A lysine near the end of a helix, flanked by valine and isoleucine side chains, marks this site on a non-specific lipid-transfer protein from Malvoideae. The binder is a 126-residue nanobody.

Target sequence: MFKLINILTILVLLTFSSEIADAAPPCQEVIVSITPCLSFIKGQPDPAPGCCSGAKGLAKQANTKLDRQGICECLKGVLPKIGPYDPKRFPLIAQKCGINTLIPPISATTDCTKV

Starting nanobody: QVQLVETGGGLVQPGGSLRLSCTASGFTLRRNFVRWVRQAPGKGLEWLSGITPLGDVTTYADSVKGRFTISRDNAKNTLYLQMNSLQPDDTAVYFCAALILNPKDGGKPYSQKDYWGQGTQVTVSS

Co-folded model of the target and the binder:
């Protein structure tokens, strides 16, 4: 009887831990963070003020593969709805801002399971 | 409930102007991605212009840049499209659309729901 209670308690904790593991930043916060970068990904030669601090803040929230997948899916769904952009400029944000994390090109065809 | 209603379409002569309005209810336009899209007869959807949440960054398709202006009135929760120098190939049904991010729907971290108005007809003809 006590062993079954302990197993049930562990199962409840595992389900609670699963919900915590799904706590990626909300997509609205993702987009607000990179909004200063939008002129750059649309072709301006340099990132606007606030782009690097927003990108660094977002990179700090991308601690797990699930977090990175969530951010990738957010950008993949939203960016086409704000007009034409250059997916190849996303890696350049990391380079220009001194971010150690690789940021892949993000397009409609990006496989977010590989980030 | 989330609703978008376009008004201001009609018949206009080439070179004329129209201002389209899109009034939102059930959410705030300022906090969501909102955009204008058109569909010309027998053609697919063409994105025209968008405005970002909070930062008010505006973007335009090359086909309308310099002629169309998107704006938002937060007090009226209304999106506008000022259209100048209209030409016959601007004839289309014009839609406003809003991408609502992270609705509390199904518990998924990046759920997105795209809402469209019914559209308003713009006809540019002599």
């Amino acid at each position: 009887m006590f062993k079954l209670i302990n197993i049930l308690t562990i199962l409840v904790l595992l389900t609670f831990s699963s919900e915590i593991a799904d706590a990626a930043p909300p997509c609205q916060e993702v987009i607000v963070s990179i909004t200063p970068c939008l002129s750059f990904i649309k072709g301006q030669p340099d990132p606007a003020p606030g782009c690097c601090s927003g990108a660094k803040g977002l990179a700090k929230q991308a601690n797990t593969k699930l977090d990175r997948q969530g951010i990738c899916e957010c950008l993949k769904g939203v960016l086409p709805k704000i007009g034409p952009y250059d997916p190849k400029r996303f890696p350049l944000i990391a380079q220009k801002c001194g971010i150690n994390t690789l940021i892949p090109p993000i397009s409609a065809t990006t496989d977010c399971t590989k980030v | 409930q989330v609703q978008l209603v376009e008004t201001g379409g009609g018949l206009v002569q080439p070179g004329g102007s129209l201002r389209l309005s899109c009034t939102a209810s059930g959410f705030t336009l300022r906090r969501n991605f909102v955009r204008w899209v058109r569909q010309a007869p027998g053609k697919g959807l063409e994105w025209l212009s968008g405005i970002t949440p909070l930062g008010d960054v505006t973007t335009y398709a090359d086909s309308v840049k310099g002629r169309f202006t998107i704006s938002r009135d937060n007090a009226k929760n209304t999106l506008y499209l000022q259209m100048n120098s209209l030409q016959p190939d601007d004839t289309a049904v014009y839609f406003c659309a809003a991408l609502i991010l992270n609705p509390k729907d199904g518990g998924k971290p990046y759920s997105q729901k795209d809402y469209w108005g019914q559209g308003t007809q713009v006809t540019v003809s002599s």

Structures and binding changes alike come from a predictive model's assessment of each interface, not from measurement. Numbering is sequential along each chain rather than by an antibody scheme. Mutated residues belong to the binder and their contact partners to the target. Each design is made from, and compared with, the best so far, called the template.

D114N removes the charge of CDR3 Asp114, which forms a salt bridge with target Lys81. Predicted affinity turns out lower. The variant cannot be placed reliably, but loss of the charge pair is a plausible cause.

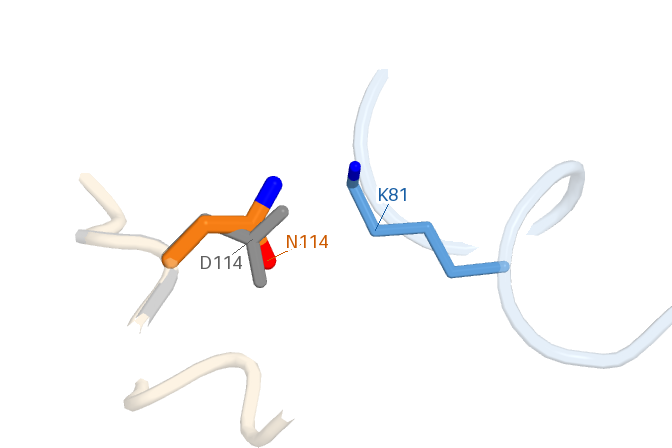
D114N laid onto the template's pose, with the old side chain gray, the new one orange and target Lys81 blue. These views use one predicted model apiece and draw its polar contacts as dashes; the discussion ignores those that don't recur across predictions.

V57T+Q112F alters CDR2 Val57, which rests on target Thr35, and CDR3 Gln112, which grazes Cys27, Glu73, Cys74, Gly77 and Val78. Against the template, the pair is predicted to leave binding about the same, and is not kept. Thr57 makes no lasting contact and Phe112 lies against Gly77, while binder Thr52 picks up Thr35 and binder Phe33 leaves Val78. Gains and losses may cancel.

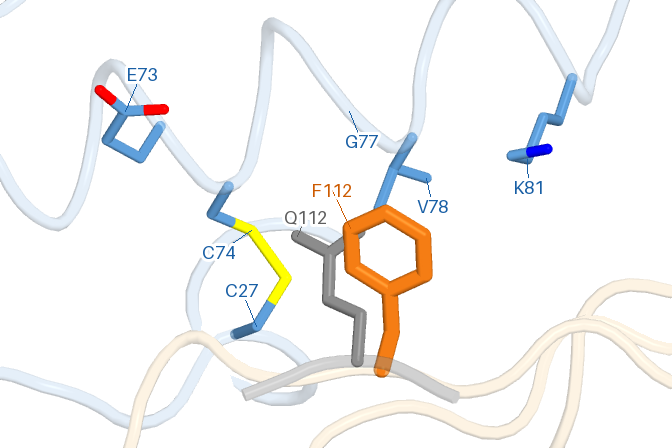
Q112F beside target Cys27, Glu73, Cys74, Gly77, Val78 and Lys81.

L101T+Y110F changes two CDR3 residues. Leu101 touches target Cys27 and Gln28; Tyr110 hydrogen-bonds to the Pro25 backbone and contacts Pro26, Cys27, Gly70 and Cys74. The variant is expected to bind less strongly than the template. Its pose is uncertain; the missing hydroxyl, the shorter and more polar threonine, or both could be responsible.

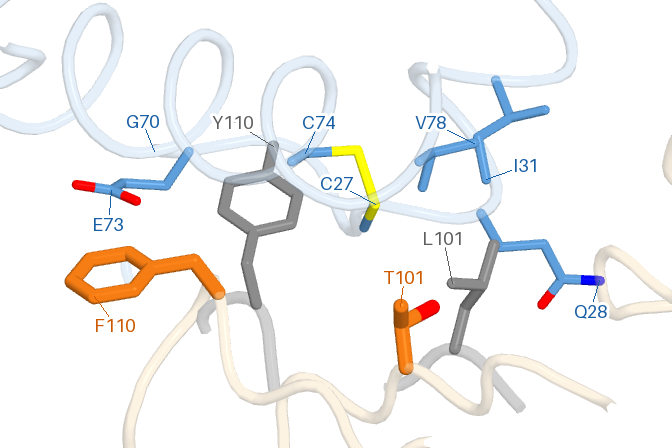
L101T+Y110F near target Cys27, Gln28, Gly70 and Cys74.

P109R+Y110L replaces the same tyrosine along with Pro109, which has no persistent target contact. The computed effect is unfavorable. No dependable pose emerges. Leucine offers neither ring nor hydroxyl, and removing proline may also loosen the loop.

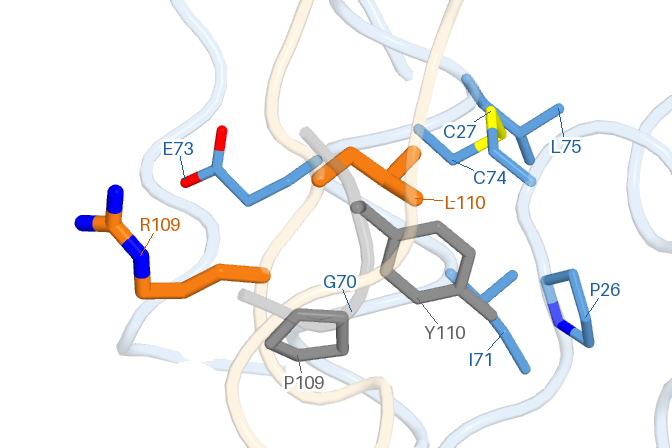
P109R+Y110L laid onto the template's pose, near target Pro26, Cys27, Gly70 and Cys74.

L101F enlarges the leucine lying against target Cys27 and Gln28. The prediction is essentially unchanged binding, so the template stays. Phe101 keeps both partners and reaches Val78, suggesting room for a ring but little reward for it.

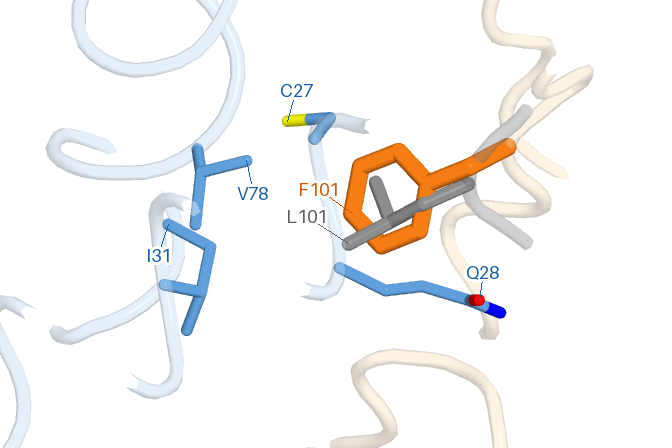
L101F with target Cys27, Gln28, Ile31 and Val78.

R31D+T52V mutates CDR1 Arg31, whose backbone hydrogen-bonds to target Gln28, and CDR2 Thr52, which only brushes Thr35 and Leu38. In the model, interaction with the target is favored, and this design becomes the template. Asp31 retains the backbone bond and Val52 settles against Thr35. Binder Phe33 trades Ile31 and Val78 for Lys81, and binder Thr59 loses its bond to the Ile82 backbone. Replacing a hydroxyl with a methyl may suit this largely nonpolar helix face, although the charge reversal could also contribute.

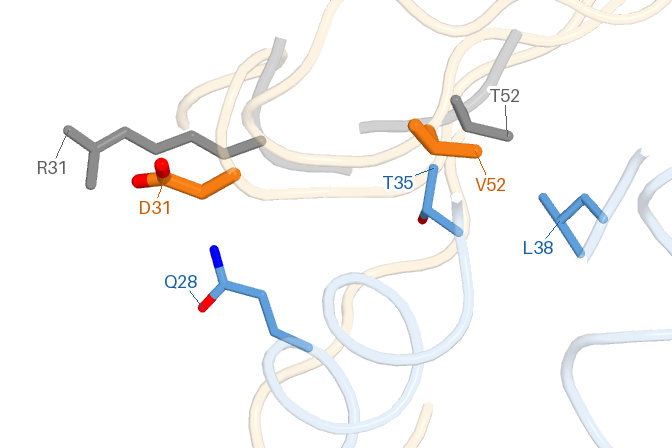
R31D+T52V with target Gln28, Thr35 and Leu38.

L99G deletes the CDR3 side chain that covers target Val78 and Lys81. Predicted affinity comes out far lower. The complex is too uncertain to read, but glycine probably both vacates a hydrophobic contact and makes the loop more flexible.

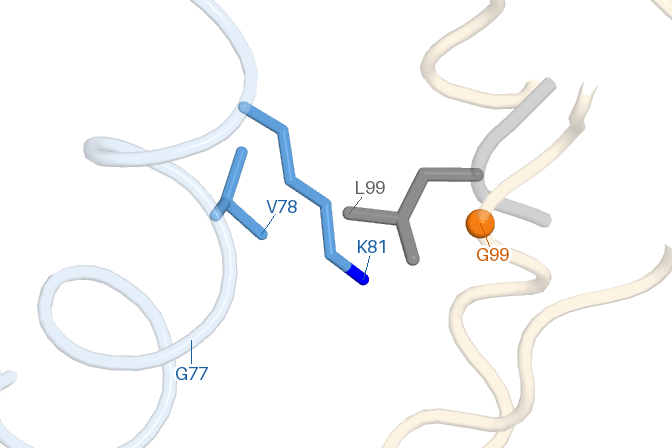
L99G opposite target Gly77, Val78 and Lys81.

R35Q+P53F changes CDR1 Arg35, which lies against target Lys81 despite their like charges, and CDR2 Pro53, which touches Ile31. The pair is predicted to make a much poorer binder than the template. No reliable pose results. Any relief of repulsion is apparently outweighed, perhaps by lost arginine packing or by a bulky ring replacing the rigid proline.

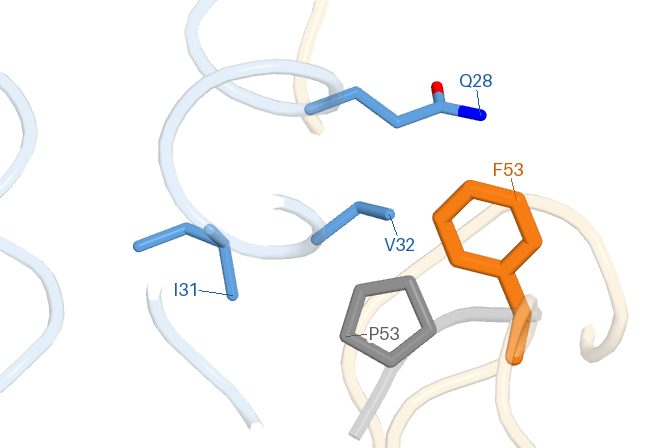
P53F beside target Gln28, Ile31 and Val32.

L99A trims the leucine over target Val78 and Lys81 to a methyl group. As modelled, the variant binds less strongly. Ala99 holds only Lys81, while binder Phe33 regains Val78 and binder Gln112 contacts Gly77 and bonds to its backbone. These adjustments seem not to replace leucine's nonpolar bulk.

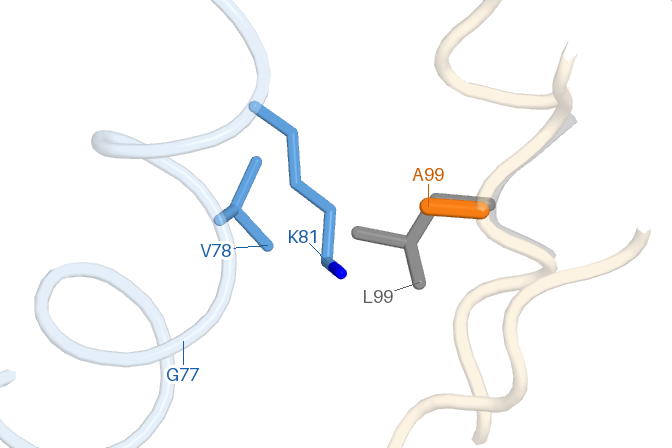
L99A opposite target Gly77, Val78 and Lys81.

D114E lengthens the aspartate that both salt-bridges to and presses against target Lys81. The predicted effect is unfavorable. Glu114 keeps the bridge but not the packing, which suggests that side-chain length matters as well as charge.

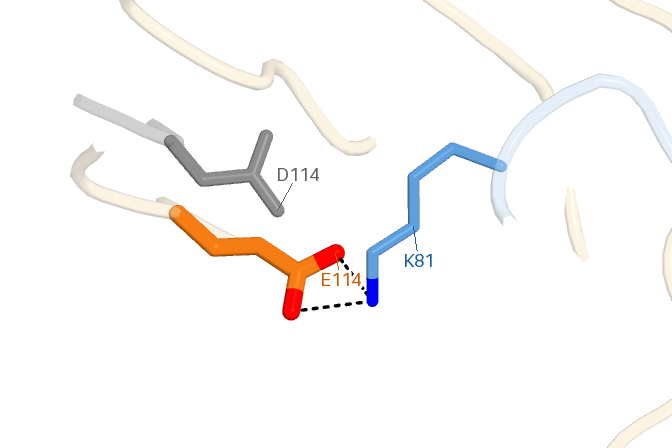
D114E with target Lys81.

F33V shrinks the CDR1 residue now leaning on target Lys81 and Ile82. Computed binding is greatly improved, and the mutation is carried forward. Val33 contacts Val78 instead. A compact hydrophobic group probably fits against this helix more easily than the ring, whose partners shift between designs.

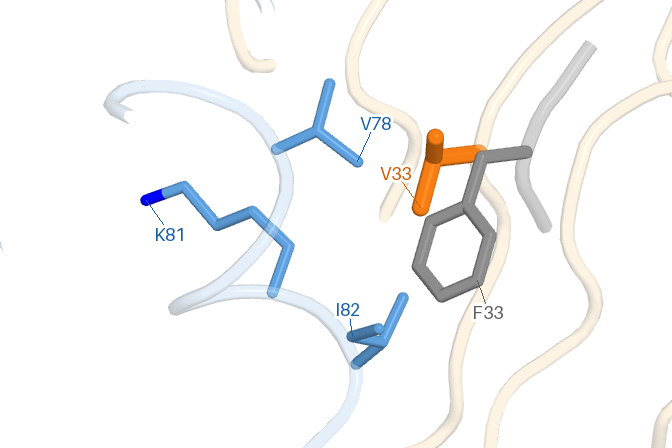
F33V with target Val78, Lys81 and Ile82.

P53A removes the proline ring, which in this template meets target Gln28 and Ile31. The interaction is predicted to be disfavored. Ala53 merely skims Val32, although binder Gln112 gains a bond to the Cys74 backbone. Proline likely supplies both close packing and a defined loop shape.

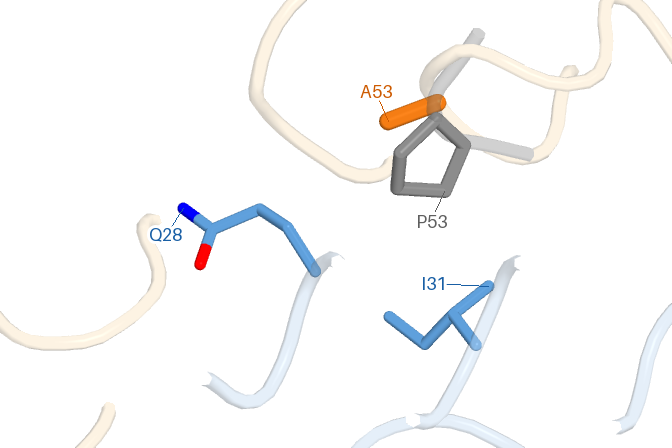
P53A beside target Gln28 and Ile31.

D31F replaces an aspartate that here only grazes target Gln28. Modelled affinity turns out about the same, and Asp31 stays. Phe31 bonds to Gln28 through its backbone, binder Val52 gains Ile82, and binder Asp114 loses its salt bridge. Arginine, aspartate and phenylalanine can all make the backbone bond, which may explain the tolerance; why the lost bridge carries no net cost is unclear.

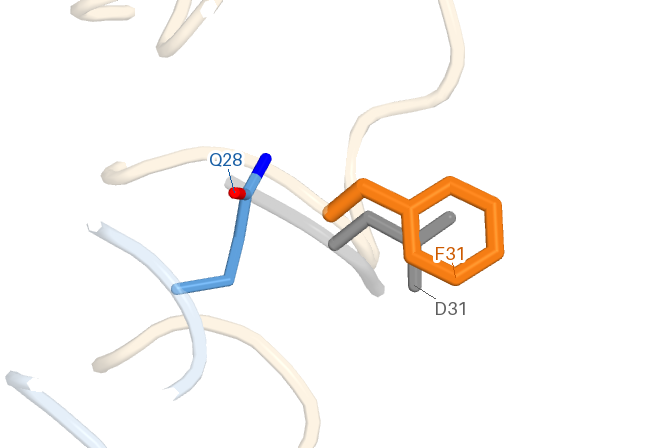
D31F with target Gln28.

V52H+Q112L alters Val52, now against target Ile31, and Gln112, loosely adjacent to Cys27 and the helix around Gly77. The result is predicted to be a far poorer binder. His52 contacts and hydrogen-bonds to Thr35, Leu112 rests on Gly77, and binder Trp47 loses Pro84. A larger polar ring may fit badly at position 52, and leucine cannot make glutamine's side-chain hydrogen bonds, but the two effects are not separated.

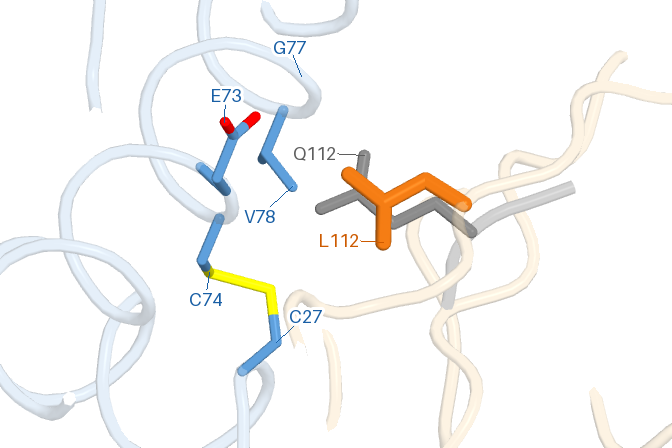
Q112L beside target Cys27, Glu73, Cys74, Gly77 and Val78.

V52F enlarges the same valine on target Ile31, this time alone. The variant is expected to bind less strongly than the template. Phe52 reaches Ile31, Thr35, Leu38 and Ile82, so the contacts alone do not explain the decline. The ring may crowd the interface.

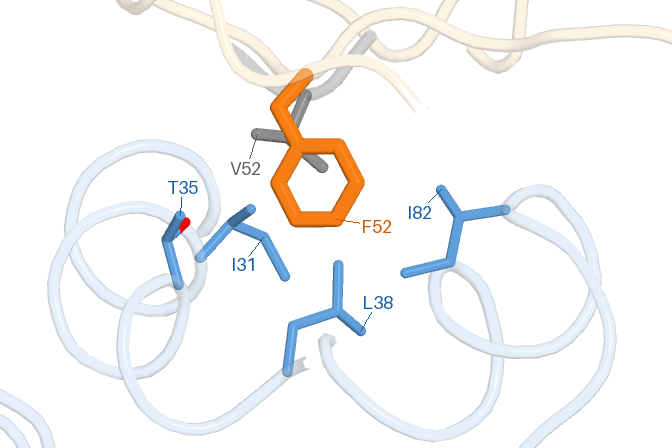
V52F among target Ile31, Thr35, Leu38 and Ile82.

R35W+Y110M replaces the arginine alongside target Lys81 and the tyrosine, which in this template contacts Gly70. The computed effect is strongly unfavorable. The binder finds no well-defined placement. Tryptophan may be too bulky, and methionine lacks tyrosine's flat ring and hydroxyl.

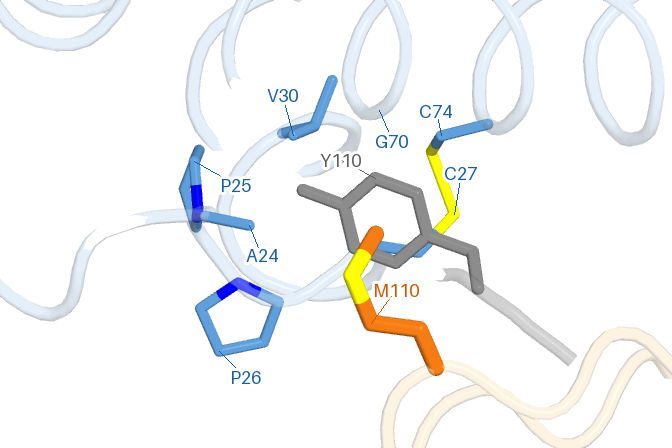
Y110M near target Pro25, Pro26, Cys27, Gly70 and Cys74.

G55R adds a side chain at a CDR2 glycine with no stable target contact. The prediction is improved binding, and the mutation is kept. Arg55 lies against Val32, and binder Gln112 bonds to the Cys74 backbone. With no new salt bridge, the gain may come from arginine's aliphatic stem covering the valine.

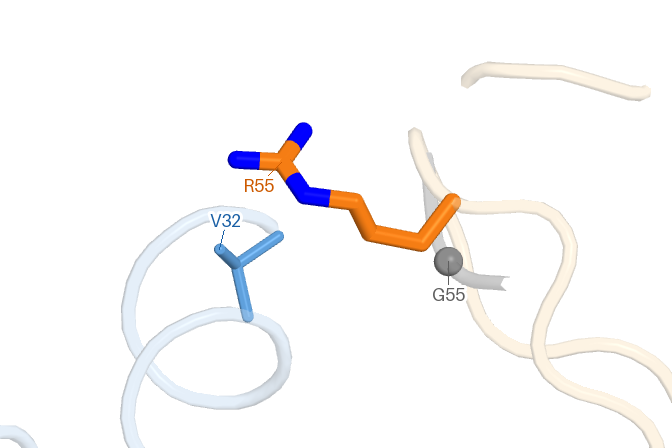
G55R with target Val32.

The best design overall is R31D+F33V+T52V+G55R, which has a confidently modelled interface and is predicted to bind far better than the start.

Final nanobody: QVQLVETGGGLVQPGGSLRLSCTASGFTLRDNVVRWVRQAPGKGLEWLSGIVPLRDVTTYADSVKGRFTISRDNAKNTLYLQMNSLQPDDTAVYFCAALILNPKDGGKPYSQKDYWGQGTQVTVSS

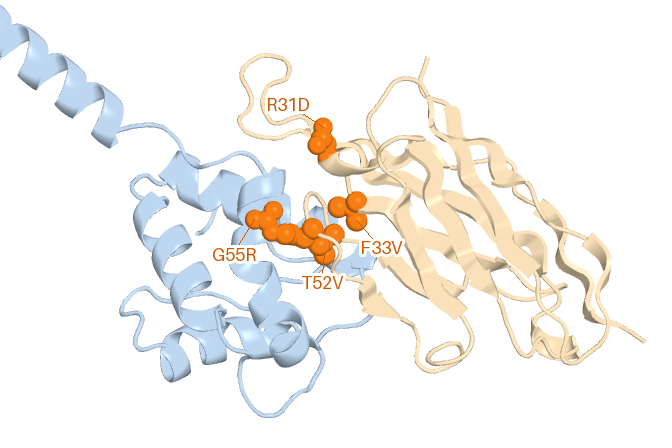
The final complex, with the target pale blue, the binder pale orange and the side chains that differ from the start as orange spheres.

The predictions favor a binder that surrounds target Lys81 and Val78 with a short acid at position 114, a full-sized aliphatic side chain at 99 and a compact one at 33. Binder Arg35 also lies along the lysine, and framework Trp47 bonds to its backbone while covering Ile82 to Pro84. Along the target helix from Gln28 to Thr35, they favor modest nonpolar residues in CDR2, notably Val52 and Pro53, with Leu54 and Val57 alongside and a long side chain at 55 reaching Val32. Near target Pro25 to Gln28, binder position 101 accepts leucine or phenylalanine, and Tyr110 seems worth keeping, although it is only ever changed in pairs, as is Arg35. Binder position 31 appears permissive. The predictions argue against neutralizing or lengthening Asp114, trimming Leu99 or Pro53, and placing bulky rings at 33 or 52.